The target was a bacterial DUF501 domain-containing protein.

Target sequence: MSSIFRDVVKLQIGRTPKGDFKVVRLCKFGFPQVIKNPPLVGNKPFPTTFWLTCPHLVKEVSRLEEAGFITFFEEKLKRNERLKRQYLKAHSFERMLRKPFIPKDLSFPIKRKLLSVGVGGIEKPLGVKCLHLHLASFLGGGYNPIGREVLKLLPSLECRDNFCEKLLK

Starting minibinder sequence: MELSEEERRRIRELFEEPLSEVHEEFLERAGESPEARERAAALYAETIETSPDGARGLSDEELLEVARGMARLLRRLMRRYR

Predicted complex (target, then binder):
Amino acid sequence: MSSIFRDVVKLQIGRTPKGDFKVVRLCKFGFPQVIKNPPLVGNKPFPTTFWLTCPHLVKEVSRLEEAGFITFFEEKLKRNERLKRQYLKAHSFERMLRKPFIPKDLSFPIKRKLLSVGVGGIEKPLGVKCLHLHLASFLGGGYNPIGREVLKLLPSLECRDNFCEKLLK
Amino acid sequence: MELSEEERRRIRELFEEPLSEVHEEFLERAGESPEARERAAALYAETIETSPDGARGLSDEELLEVARGMARLLRRLMRRYR
């Protein structure tokens, strides 16, 4: 299914988007910041529901990862029972989003994977994996306490110079 | 998180003003071509239907800013789609 945002997102992420996504967040310049993916592409599992597409957001979140914030949040989850409970709820929220779109006749191993893994396909419930997954979920309208905290650490949600327009040339 | 139908309608209405100008430009370029007119209608509908989820939680001023940004984006894409 072709869409005008498919061409834009391809330029933003540097590769062809795999599935029929929906744009669920726009920046002030009218470009996508977050897309929502279906849980299956063809018959293969795609548990990464929300993706950041905005190059500014991807770059700023990568800087936080380089500064050690993945480990920081993993340690915080071990020590803070309230945050831990909220994070487990984030995994449950992601599974809830997938469940209506899983065909009944899907092979059991694939179905079990989609019903068991959490945010972005995370298998270990207290593992964080990457911060992009969590910010994308939060900004895309999902429930994600790690994404909420990542947002507070960002210098800005939007670039100053309409960077994505330059990609269109 | 989830928007009411009233909120969705309001967002669409705010987006329609700047996007309708671009839609008219698409229709003018399409002339009498049924294929080009159908494509113009599909592009307009896609942008309007994207607006509630894409711009949730914004003030009216912020919504209009996003809508104007999207109108600029569509004009740039029109040149690429010829």
């Amino acid at each position: 299914m072709s869409s005008i945002f498919r061409d834009v997102v391809k330029l933003q992420i540097g590769r062809t988007p795999k599935g029929d996504f929906k744009v669920v967040r726009l920046c002030k310049f009218g470009f996508p910041q977050v897309i929502k993916n279906p849980p299956l592409v063809g018959n293969k599992p795609f548990p990464t529901t929300f993706w950041l597409t905005c190059p500014h957001l991807v770059k700023e979140v990568s800087r936080l990862e380089e500064a050690g914030f993945i480990t920081f949040f993993e340690e915080k989850l071990k020590r803070n029972e309230r945050l831990k409970r909220q994070y487990l709820k984030a995994h449950s929220f992601e599974r809830m989003l997938r469940k209506p779109f899983i065909p009944k006749d899907l092979s059991f191993p694939i179905k079990r994977k989609l019903l068991s893994v959490g945010v972005g396909g995370i298998e270990k419930p207290l593992g964080v994996k990457c911060l992009h997954l969590h910010l994308a979920s939060f900004l895309g309208g999902g429930y994600n306490p790690i994404g909420r905290e990542v947002l507070k650490l960002l210098p800005s949600l939007e670039c100053r110079d309409n960077f994505c327009e330059k990609l269109l040339k | 998180m989830e928007l009411s139908e009233e909120e969705r309608r309001r967002i669409r209405e705010l987006f329609e003003e700047p996007l309708s100008e671009v839609h008219e430009e698409f229709l003018e370029r399409a002339g009498e071509s049924p294929e080009a007119r159908e494509r113009a209608a599909a592009l307009y509908a896609e942008t309007i239907e994207t607006s509630p989820d894409g711009a949730r939680g914004l003030s009216d001023e912020e919504l209009l800013e996003v809508a104007r940004g999207m109108a600029r984006l569509l004009r740039r894409l029109m040149r690429r789609y010829r």

All effects on binding were estimated from computed structures, and none was measured experimentally.

## Design 1: positions 46, 54 and 56

The first design combined p.Glu46Asp, p.Gly54Ser and p.Arg56Tyr. In binder helix 2, Glu46 had hydrogen-bonded to target Ser3 and the Ile4 backbone, and Gly54 had paired backbone to backbone with target Leu26. Loop residue Arg56 had bonded to the backbone of target Gly140.

Predicted affinity decreased sharply, and the starting design remained the incumbent. The binder shifted, with Ser54 resting against target Arg25 and Leu26, and Tyr56 contacting Arg25 and Gly141. Binder Arg72 lost its salt bridge to target Glu165. The shorter Asp46 probably could not reach its partners, while serine may have crowded the backbone pairing.

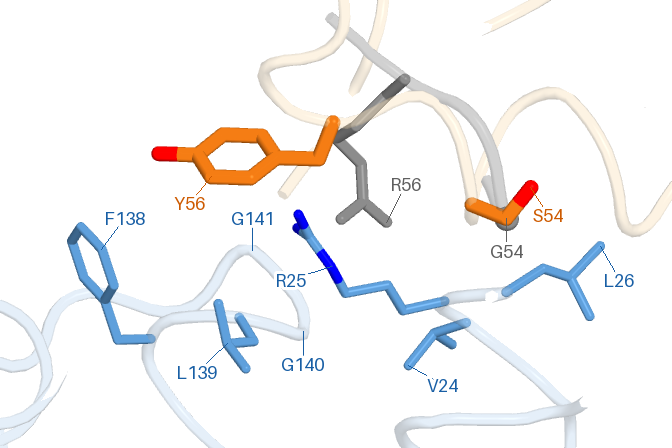
Mutations p.Arg56Tyr and p.Gly54Ser (old side chains gray, new orange) beside target Arg25, Leu26, Gly140 and Gly141 (blue). Only one of the repeated predictions is pictured each time, with dashes for its possible hydrogen bonds; the text goes by what most predictions agree on, which may be fewer bonds.

## Design 2: positions 66, 70 and 76

Helix 3 received p.Val66Tyr, p.Met70Arg and p.Arg76Glu. Val66 and Met70 had covered target Leu26, with Met70 also touching Phe5, while Arg76 had formed a salt bridge with target Glu165.

This was a far poorer predicted binder, and the model could not place it reliably. Bulk and charge on a hydrophobic patch, or repulsion from Glu165, could each have contributed.

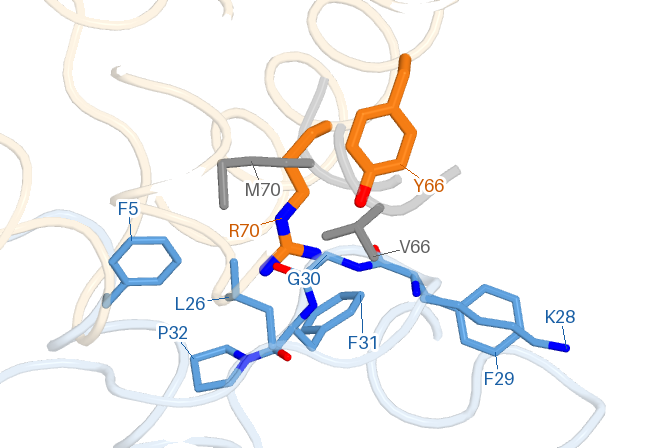
Mutations p.Val66Tyr and p.Met70Arg, superimposed on the incumbent's pose, near target Phe5, Leu26 and Phe31.

## Design 3: positions 1 and 76

Here p.Met1Gln accompanied p.Arg76Lys. Binder Met1 had grazed target Gly141, and Arg76 had engaged target Glu165, Leu168 and the Lys169 backbone.

Predicted affinity increased, and this design became the incumbent. Gln1 remained at the margin, while Lys76 lay against Glu165 and Leu168 without arginine's salt bridge or hydrogen bond. These contacts did not explain the gain.

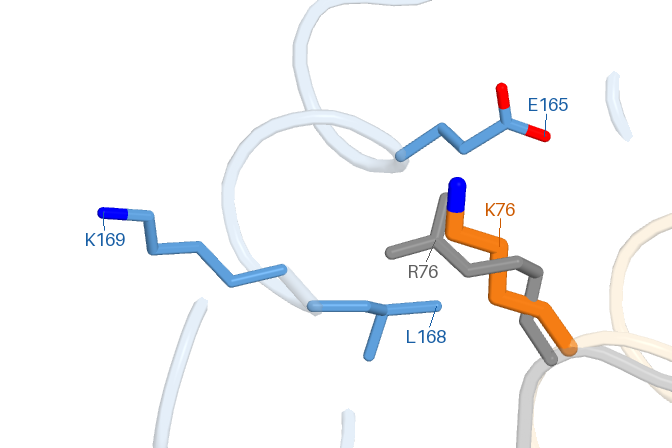
Mutation p.Arg76Lys beside target Glu165, Leu168 and Lys169.

## Design 4: positions 58 and 80

The next mutations were p.Leu58Phe and p.Arg80Ile. Loop residue Leu58 had made no lasting contact, whereas Arg80 in helix 3 had hydrogen-bonded to the backbone of target Leu168.

The pair was predicted to destabilize the complex greatly and was dropped. Phe58 met target Lys28, Ile80 only brushed Leu168 and Lys169, and binder Arg56 lost its bond to target Gly140. Loosening across the interface may have mattered more than either side chain itself.

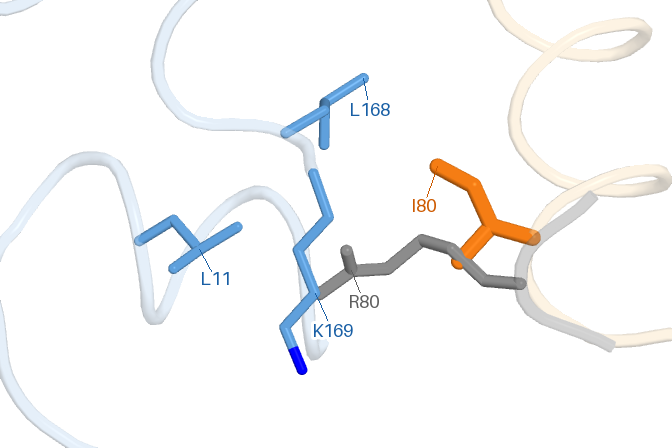
Mutation p.Arg80Ile with target Leu11, Leu168 and Lys169.

## Design 5: positions 39, 73 and 80

This design carried p.Arg39Met, p.Leu73Met and p.Arg80Lys. The original residues had touched target Met1, Phe31 and the Leu168 backbone, respectively.

By the model, it was much less likely to bind than the incumbent. No dependable arrangement emerged, so the cause was uncertain, although flexible methionine may have fitted Phe31 less well than branched leucine.

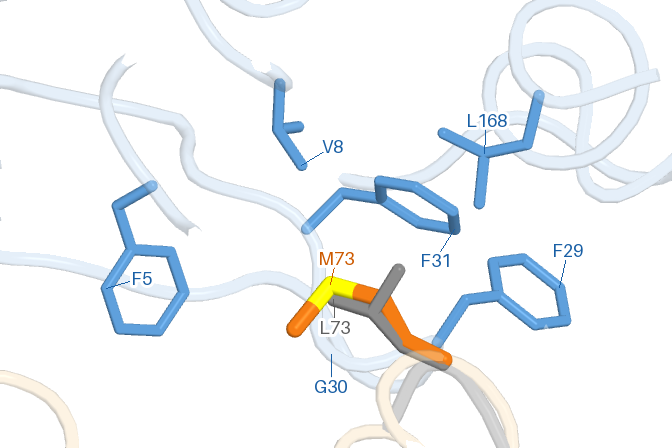
Mutation p.Leu73Met among target Phe5, Val8 and Phe31.

## Design 6: positions 11 and 46

Mutation p.Ile11Leu was paired with p.Glu46Asn. Ile11 in helix 1 had no regular target partner, while Glu46 had contacted target Ser3, Ile4 and Phe5.

Predicted affinity was far lower, and the binding mode was unresolved. Asparagine, shorter and uncharged, was probably ill suited to the start of the target helix, where exposed backbone amides can favor a carboxylate.

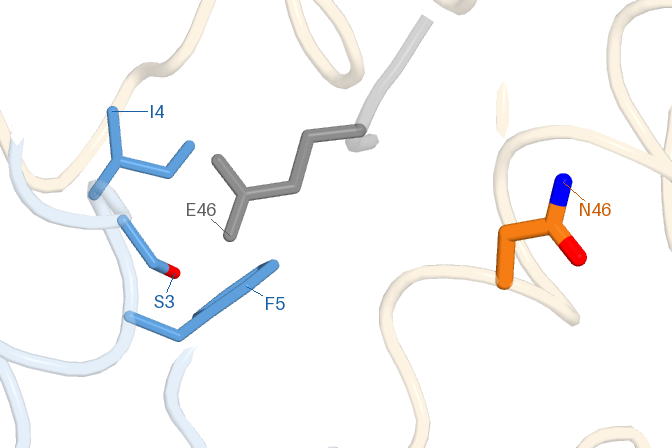
Mutation p.Glu46Asn, overlaid on the incumbent's pose, beside target Ser3, Ile4 and Phe5.

## Design 7: positions 51, 53 and 80

The mutations were p.Ser51Ala, p.Asp53Glu and p.Arg80Ile. In helix 2, Ser51 had lacked a stable contact and Asp53 had skimmed target Val23 to Arg25. Arg80 had bonded to the backbone of target Leu168.

The result was a better predicted binder, and all three mutations were carried forward. Ile80 now packed against Leu168, while Ala51 and Glu53 added no contacts. Hydrophobic packing and the greater helix propensity of alanine and glutamate were plausible but inseparable contributions.

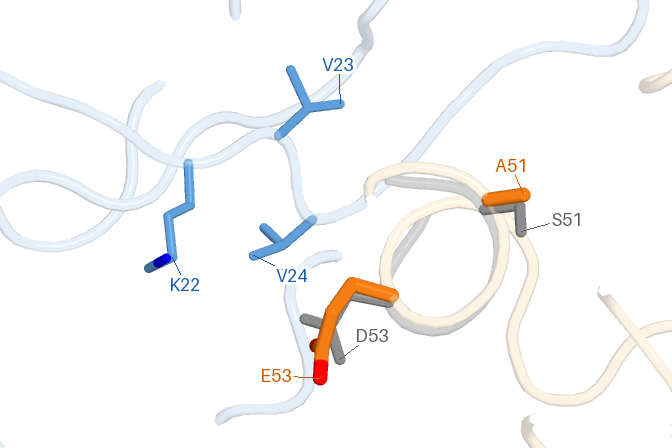
Mutations p.Asp53Glu and p.Ser51Ala near target Lys22, Val23 and Val24.

## Design 8: positions 73 and 81

In helix 3, p.Leu73Gly and p.Tyr81Val replaced a leucine that had rested on target Phe31 and a tyrosine that had lightly touched target Asp7.

Predicted affinity decreased steeply, with no trustworthy placement of the binder. Glycine probably removed hydrophobic packing and weakened the helix, and valine is also a modest helix former.

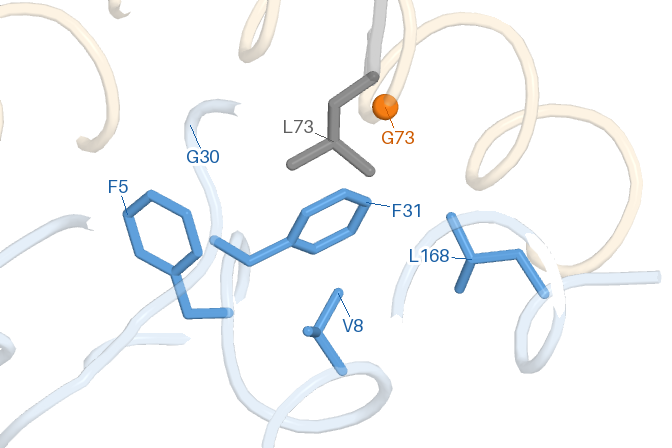
Mutation p.Leu73Gly with target Phe5, Val8, Phe31 and Leu168.

## Design 9: positions 11 and 58

This design joined p.Ile11Leu in helix 1 with p.Leu58Phe in the loop. Neither original residue had maintained contact with the target.

The mutations were predicted to stabilize the complex, and both entered the incumbent. Leu11 stayed out of the interface, but Phe58 lay against target Arg25 and Leu26. Binder Gln1 gained a backbone bond to target Gly141, Thr47 reached target Phe5, and Glu65 formed a salt bridge with target Lys28. The ring may have helped seat the loop on the target strand. Its different placement in design 4 suggested that its value depended on the surrounding sequence.

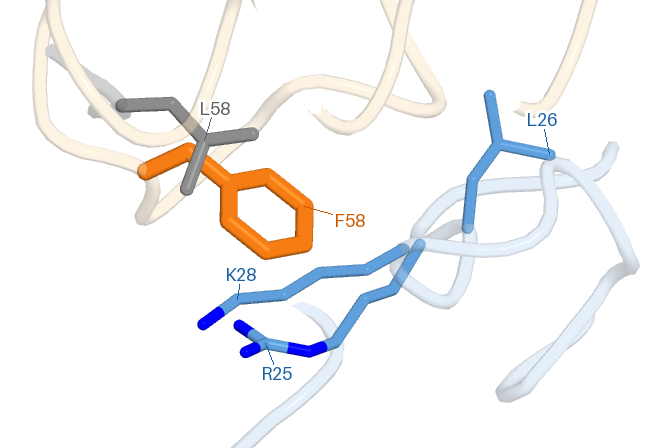
Mutation p.Leu58Phe beside target Arg25, Leu26 and Lys28.

## Design 10: positions 62 and 81

Mutations p.Glu62Asp and p.Tyr81Ser fell at opposite ends of helix 3. Glu62 had paired with target Lys28, and Tyr81 had covered target Ile4 while hydrogen-bonding to Asp7.

Predicted affinity was lower than the incumbent's. Asp62 preserved the salt bridge, whereas Ser81 lost both partners, making removal of the tyrosine the likelier cause.

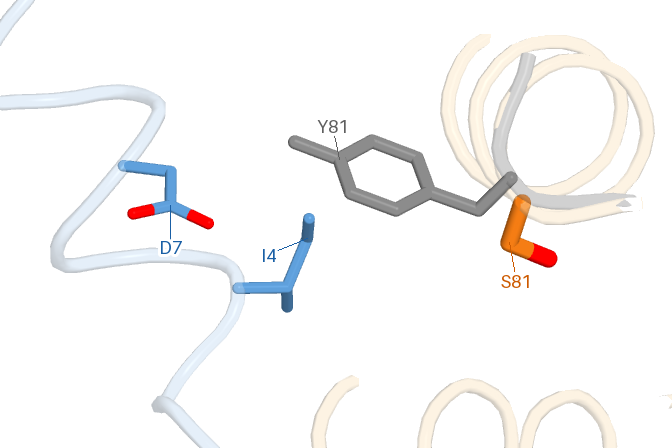
Mutation p.Tyr81Ser with target Ile4 and Asp7.

## Design 11: positions 53 and 76

Two charges were removed by p.Glu53Gln and p.Lys76Met. Glu53 had grazed target Val23 to Arg25, and Lys76 had lain along target Glu165 and Leu168.

The model rated binding much less likely. Met76 kept the same neighbors, but binder Thr47 and Leu77 lost their packing on target Phe5 and Ile4, and Glu65 lost its salt bridge. A positive charge near Glu165 may have been useful even without a direct ion pair.

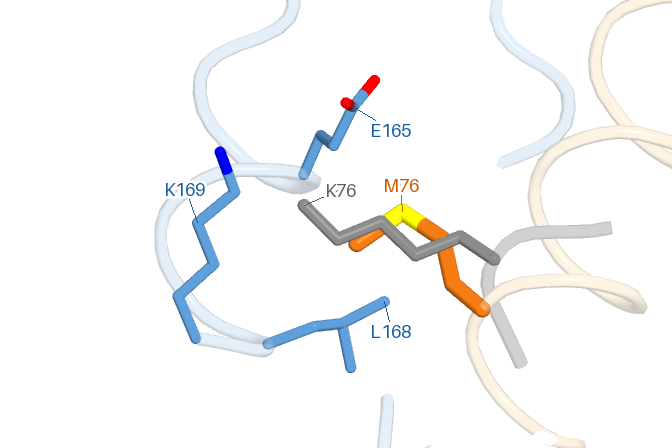
Mutation p.Lys76Met near target Glu165, Leu168 and Lys169.

## Design 12: positions 46 and 51

Helix 2 received p.Glu46Met and the reversion p.Ala51Ser. Glu46 had hydrogen-bonded to target Ser3 and the backbones of Ile4 and Phe5, while Ala51 had no persistent partner.

A large decrease in predicted affinity followed. Met46 still touched Ser3 and Phe5 but made none of those hydrogen bonds, suggesting that packing alone could not replace the carboxylate.

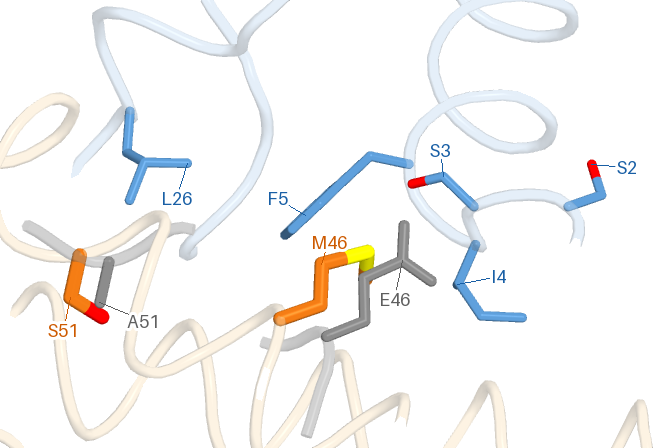
Mutations p.Glu46Met and p.Ala51Ser with target Ser3, Ile4, Phe5 and Leu26.

## Design 13: positions 65 and 70

Next came p.Glu65Asp and p.Met70Gln in helix 3. Glu65 had formed a salt bridge with target Lys28, and Met70 had spanned target Phe5 and Leu26.

The design was a much poorer predicted binder. Asp65 scarcely reached Lys28, and Gln70 retained Leu26 but exchanged Phe5 for a hydrogen bond to the target Gly30 backbone. That bond apparently did not repay the lost ion pair and hydrophobic cover.

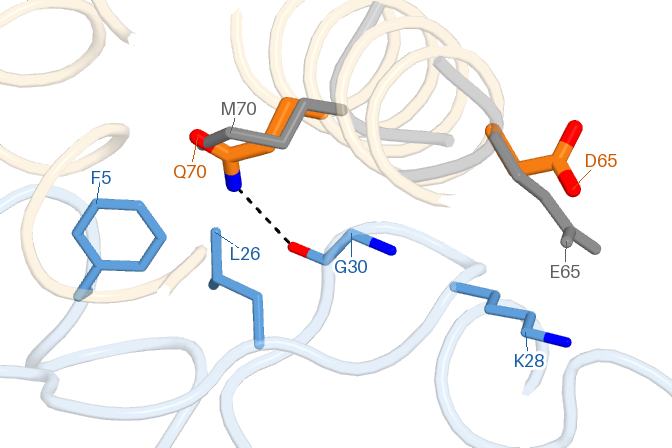
Mutations p.Met70Gln and p.Glu65Asp beside target Phe5, Leu26, Lys28 and Gly30.

## Design 14: positions 46, 50 and 58

This design combined p.Glu46Ile, p.Thr50Phe and p.Phe58Asn. Glu46 had engaged target Ser3 to Phe5, Thr50 had touched target Phe5 and Val23, and Phe58 had covered target Arg25 and Leu26.

Together they were predicted to destabilize the complex severely. Ile46 made only glancing contacts, Phe50 met target Lys22 instead, and Asn58 disengaged. Any of these changes could have contributed.

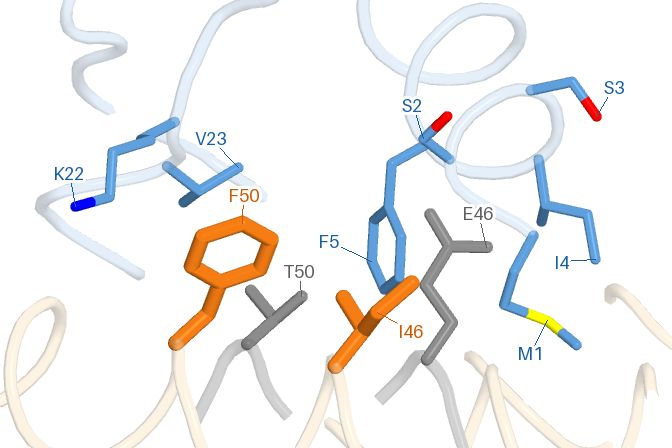
Mutations p.Glu46Ile and p.Thr50Phe near target Ser3, Phe5, Lys22 and Val23.

## Design 15: positions 50 and 56

Mutation p.Thr50Val accompanied p.Arg56Ile. Thr50 had sat against target Phe5 and Val23, while Arg56 had bonded to the target Val24 backbone and touched Gly140.

Predicted affinity was essentially unchanged, and the incumbent was retained. Val50, similar in shape to threonine, kept both partners, whereas Ile56 left the interface. The threonine hydroxyl and arginine contacts seemed dispensable, unless opposing effects had canceled.

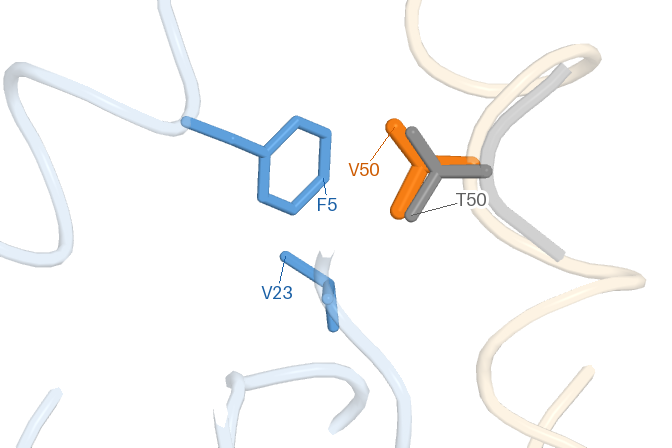
Mutation p.Thr50Val beside target Phe5 and Val23.

## Design 16: positions 53 and 76 revisited

Here p.Glu53Tyr and p.Lys76Ser replaced a glutamate at the fringe of target Val23 to Arg25 and a lysine against target Glu165 and Leu168.

Binding became far less likely, by the model. Tyr53 gained no firm contact, Ser76 hardly reached its neighbors, and binder Glu65 lost its salt bridge. Serine probably lacked the length to cover Leu168.

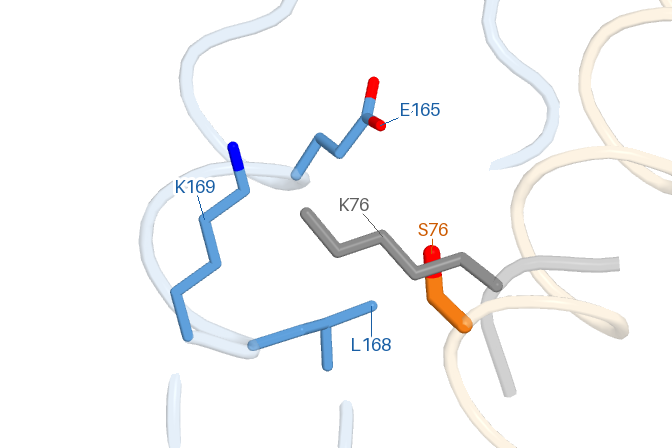
Mutation p.Lys76Ser with target Glu165, Leu168 and Lys169.

## Design 17: positions 56 and 76

This design paired p.Arg56Ile with p.Lys76Asn. Arg56 had contacted target Val24 and Gly140, and Lys76 had contacted target Glu165 and Leu168.

Predicted affinity decreased. Ile56 again disengaged, and Asn76 hydrogen-bonded to Glu165 but gave up Leu168. Because design 15 had tolerated Ile56, the short, neutral Asn76 was the more probable cause.

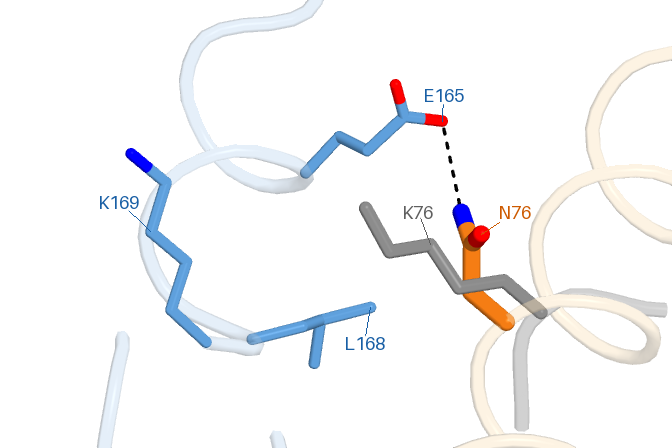
Mutation p.Lys76Asn beside target Glu165, Leu168 and Lys169.

## Design 18: positions 54 and 69

Two helical glycines acquired side chains through p.Gly54Ala and p.Gly69Arg. Gly54 had shared a backbone hydrogen bond with target Leu26, and Gly69 had skimmed the target loop from Lys28 to Gly30.

Predicted affinity was much lower, and no reliable complex was obtained. Either side chain may have obstructed the close approach that glycine allowed.

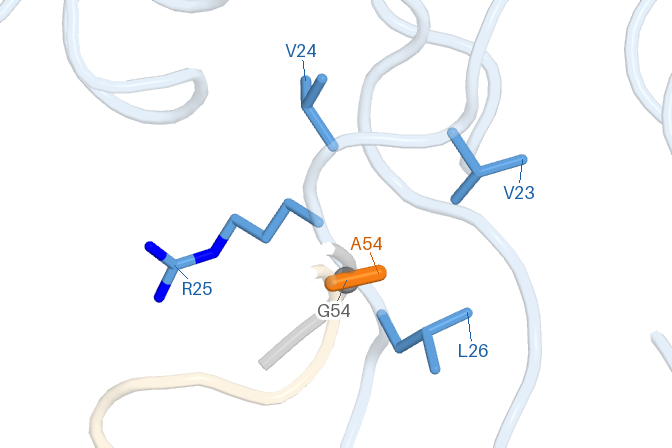
Mutation p.Gly54Ala alongside target Val23 to Leu26.

## The resulting design and its interface

Design 9 was the best overall and a far better predicted binder than the starting sequence. It carried p.Met1Gln, p.Ile11Leu, p.Ser51Ala, p.Asp53Glu, p.Leu58Phe, p.Arg76Lys and p.Arg80Ile.

Final sequence: QELSEEERRRLRELFEEPLSEVHEEFLERAGESPEARERAAALYAETIETAPEGARGFSDEELLEVARGMARLLRKLMRIYR

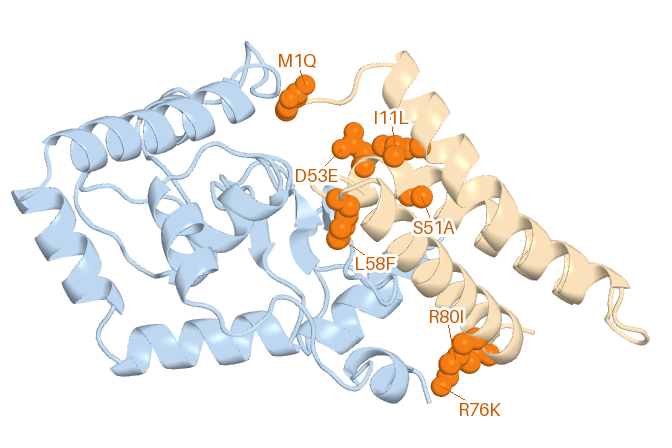
The final complex, with the target pale blue, the binder pale orange and side chains that differ from the start as orange spheres.

Because mutations always came in groups, the preferences at individual positions remained inferences. The predictions favored glutamate at binder position 46, hydrogen-bonded to target Ser3 and the start of the adjoining helix. They also favored hydrophobic cover for target Phe5, Leu26 and Phe31, supplied by binder Val66, Met70 and Leu73, with a compact threonine or valine at 50. At the edges, Tyr81 suited target Ile4 and Asp7. In the final sequence context, Phe58 suited target Arg25 and Leu26, and Ile80 suited target Leu168.

The favored charge pattern placed acidic residues at binder positions 62 and 65 against target Lys28, with Arg72 and a long, positive Lys76 near target Glu165. The predictions argued against shortening or neutralizing Glu46, putting polar residues at 70, trimming the side chains at 73, 76 or 81, and adding bulk at Gly54 or possibly Gly69.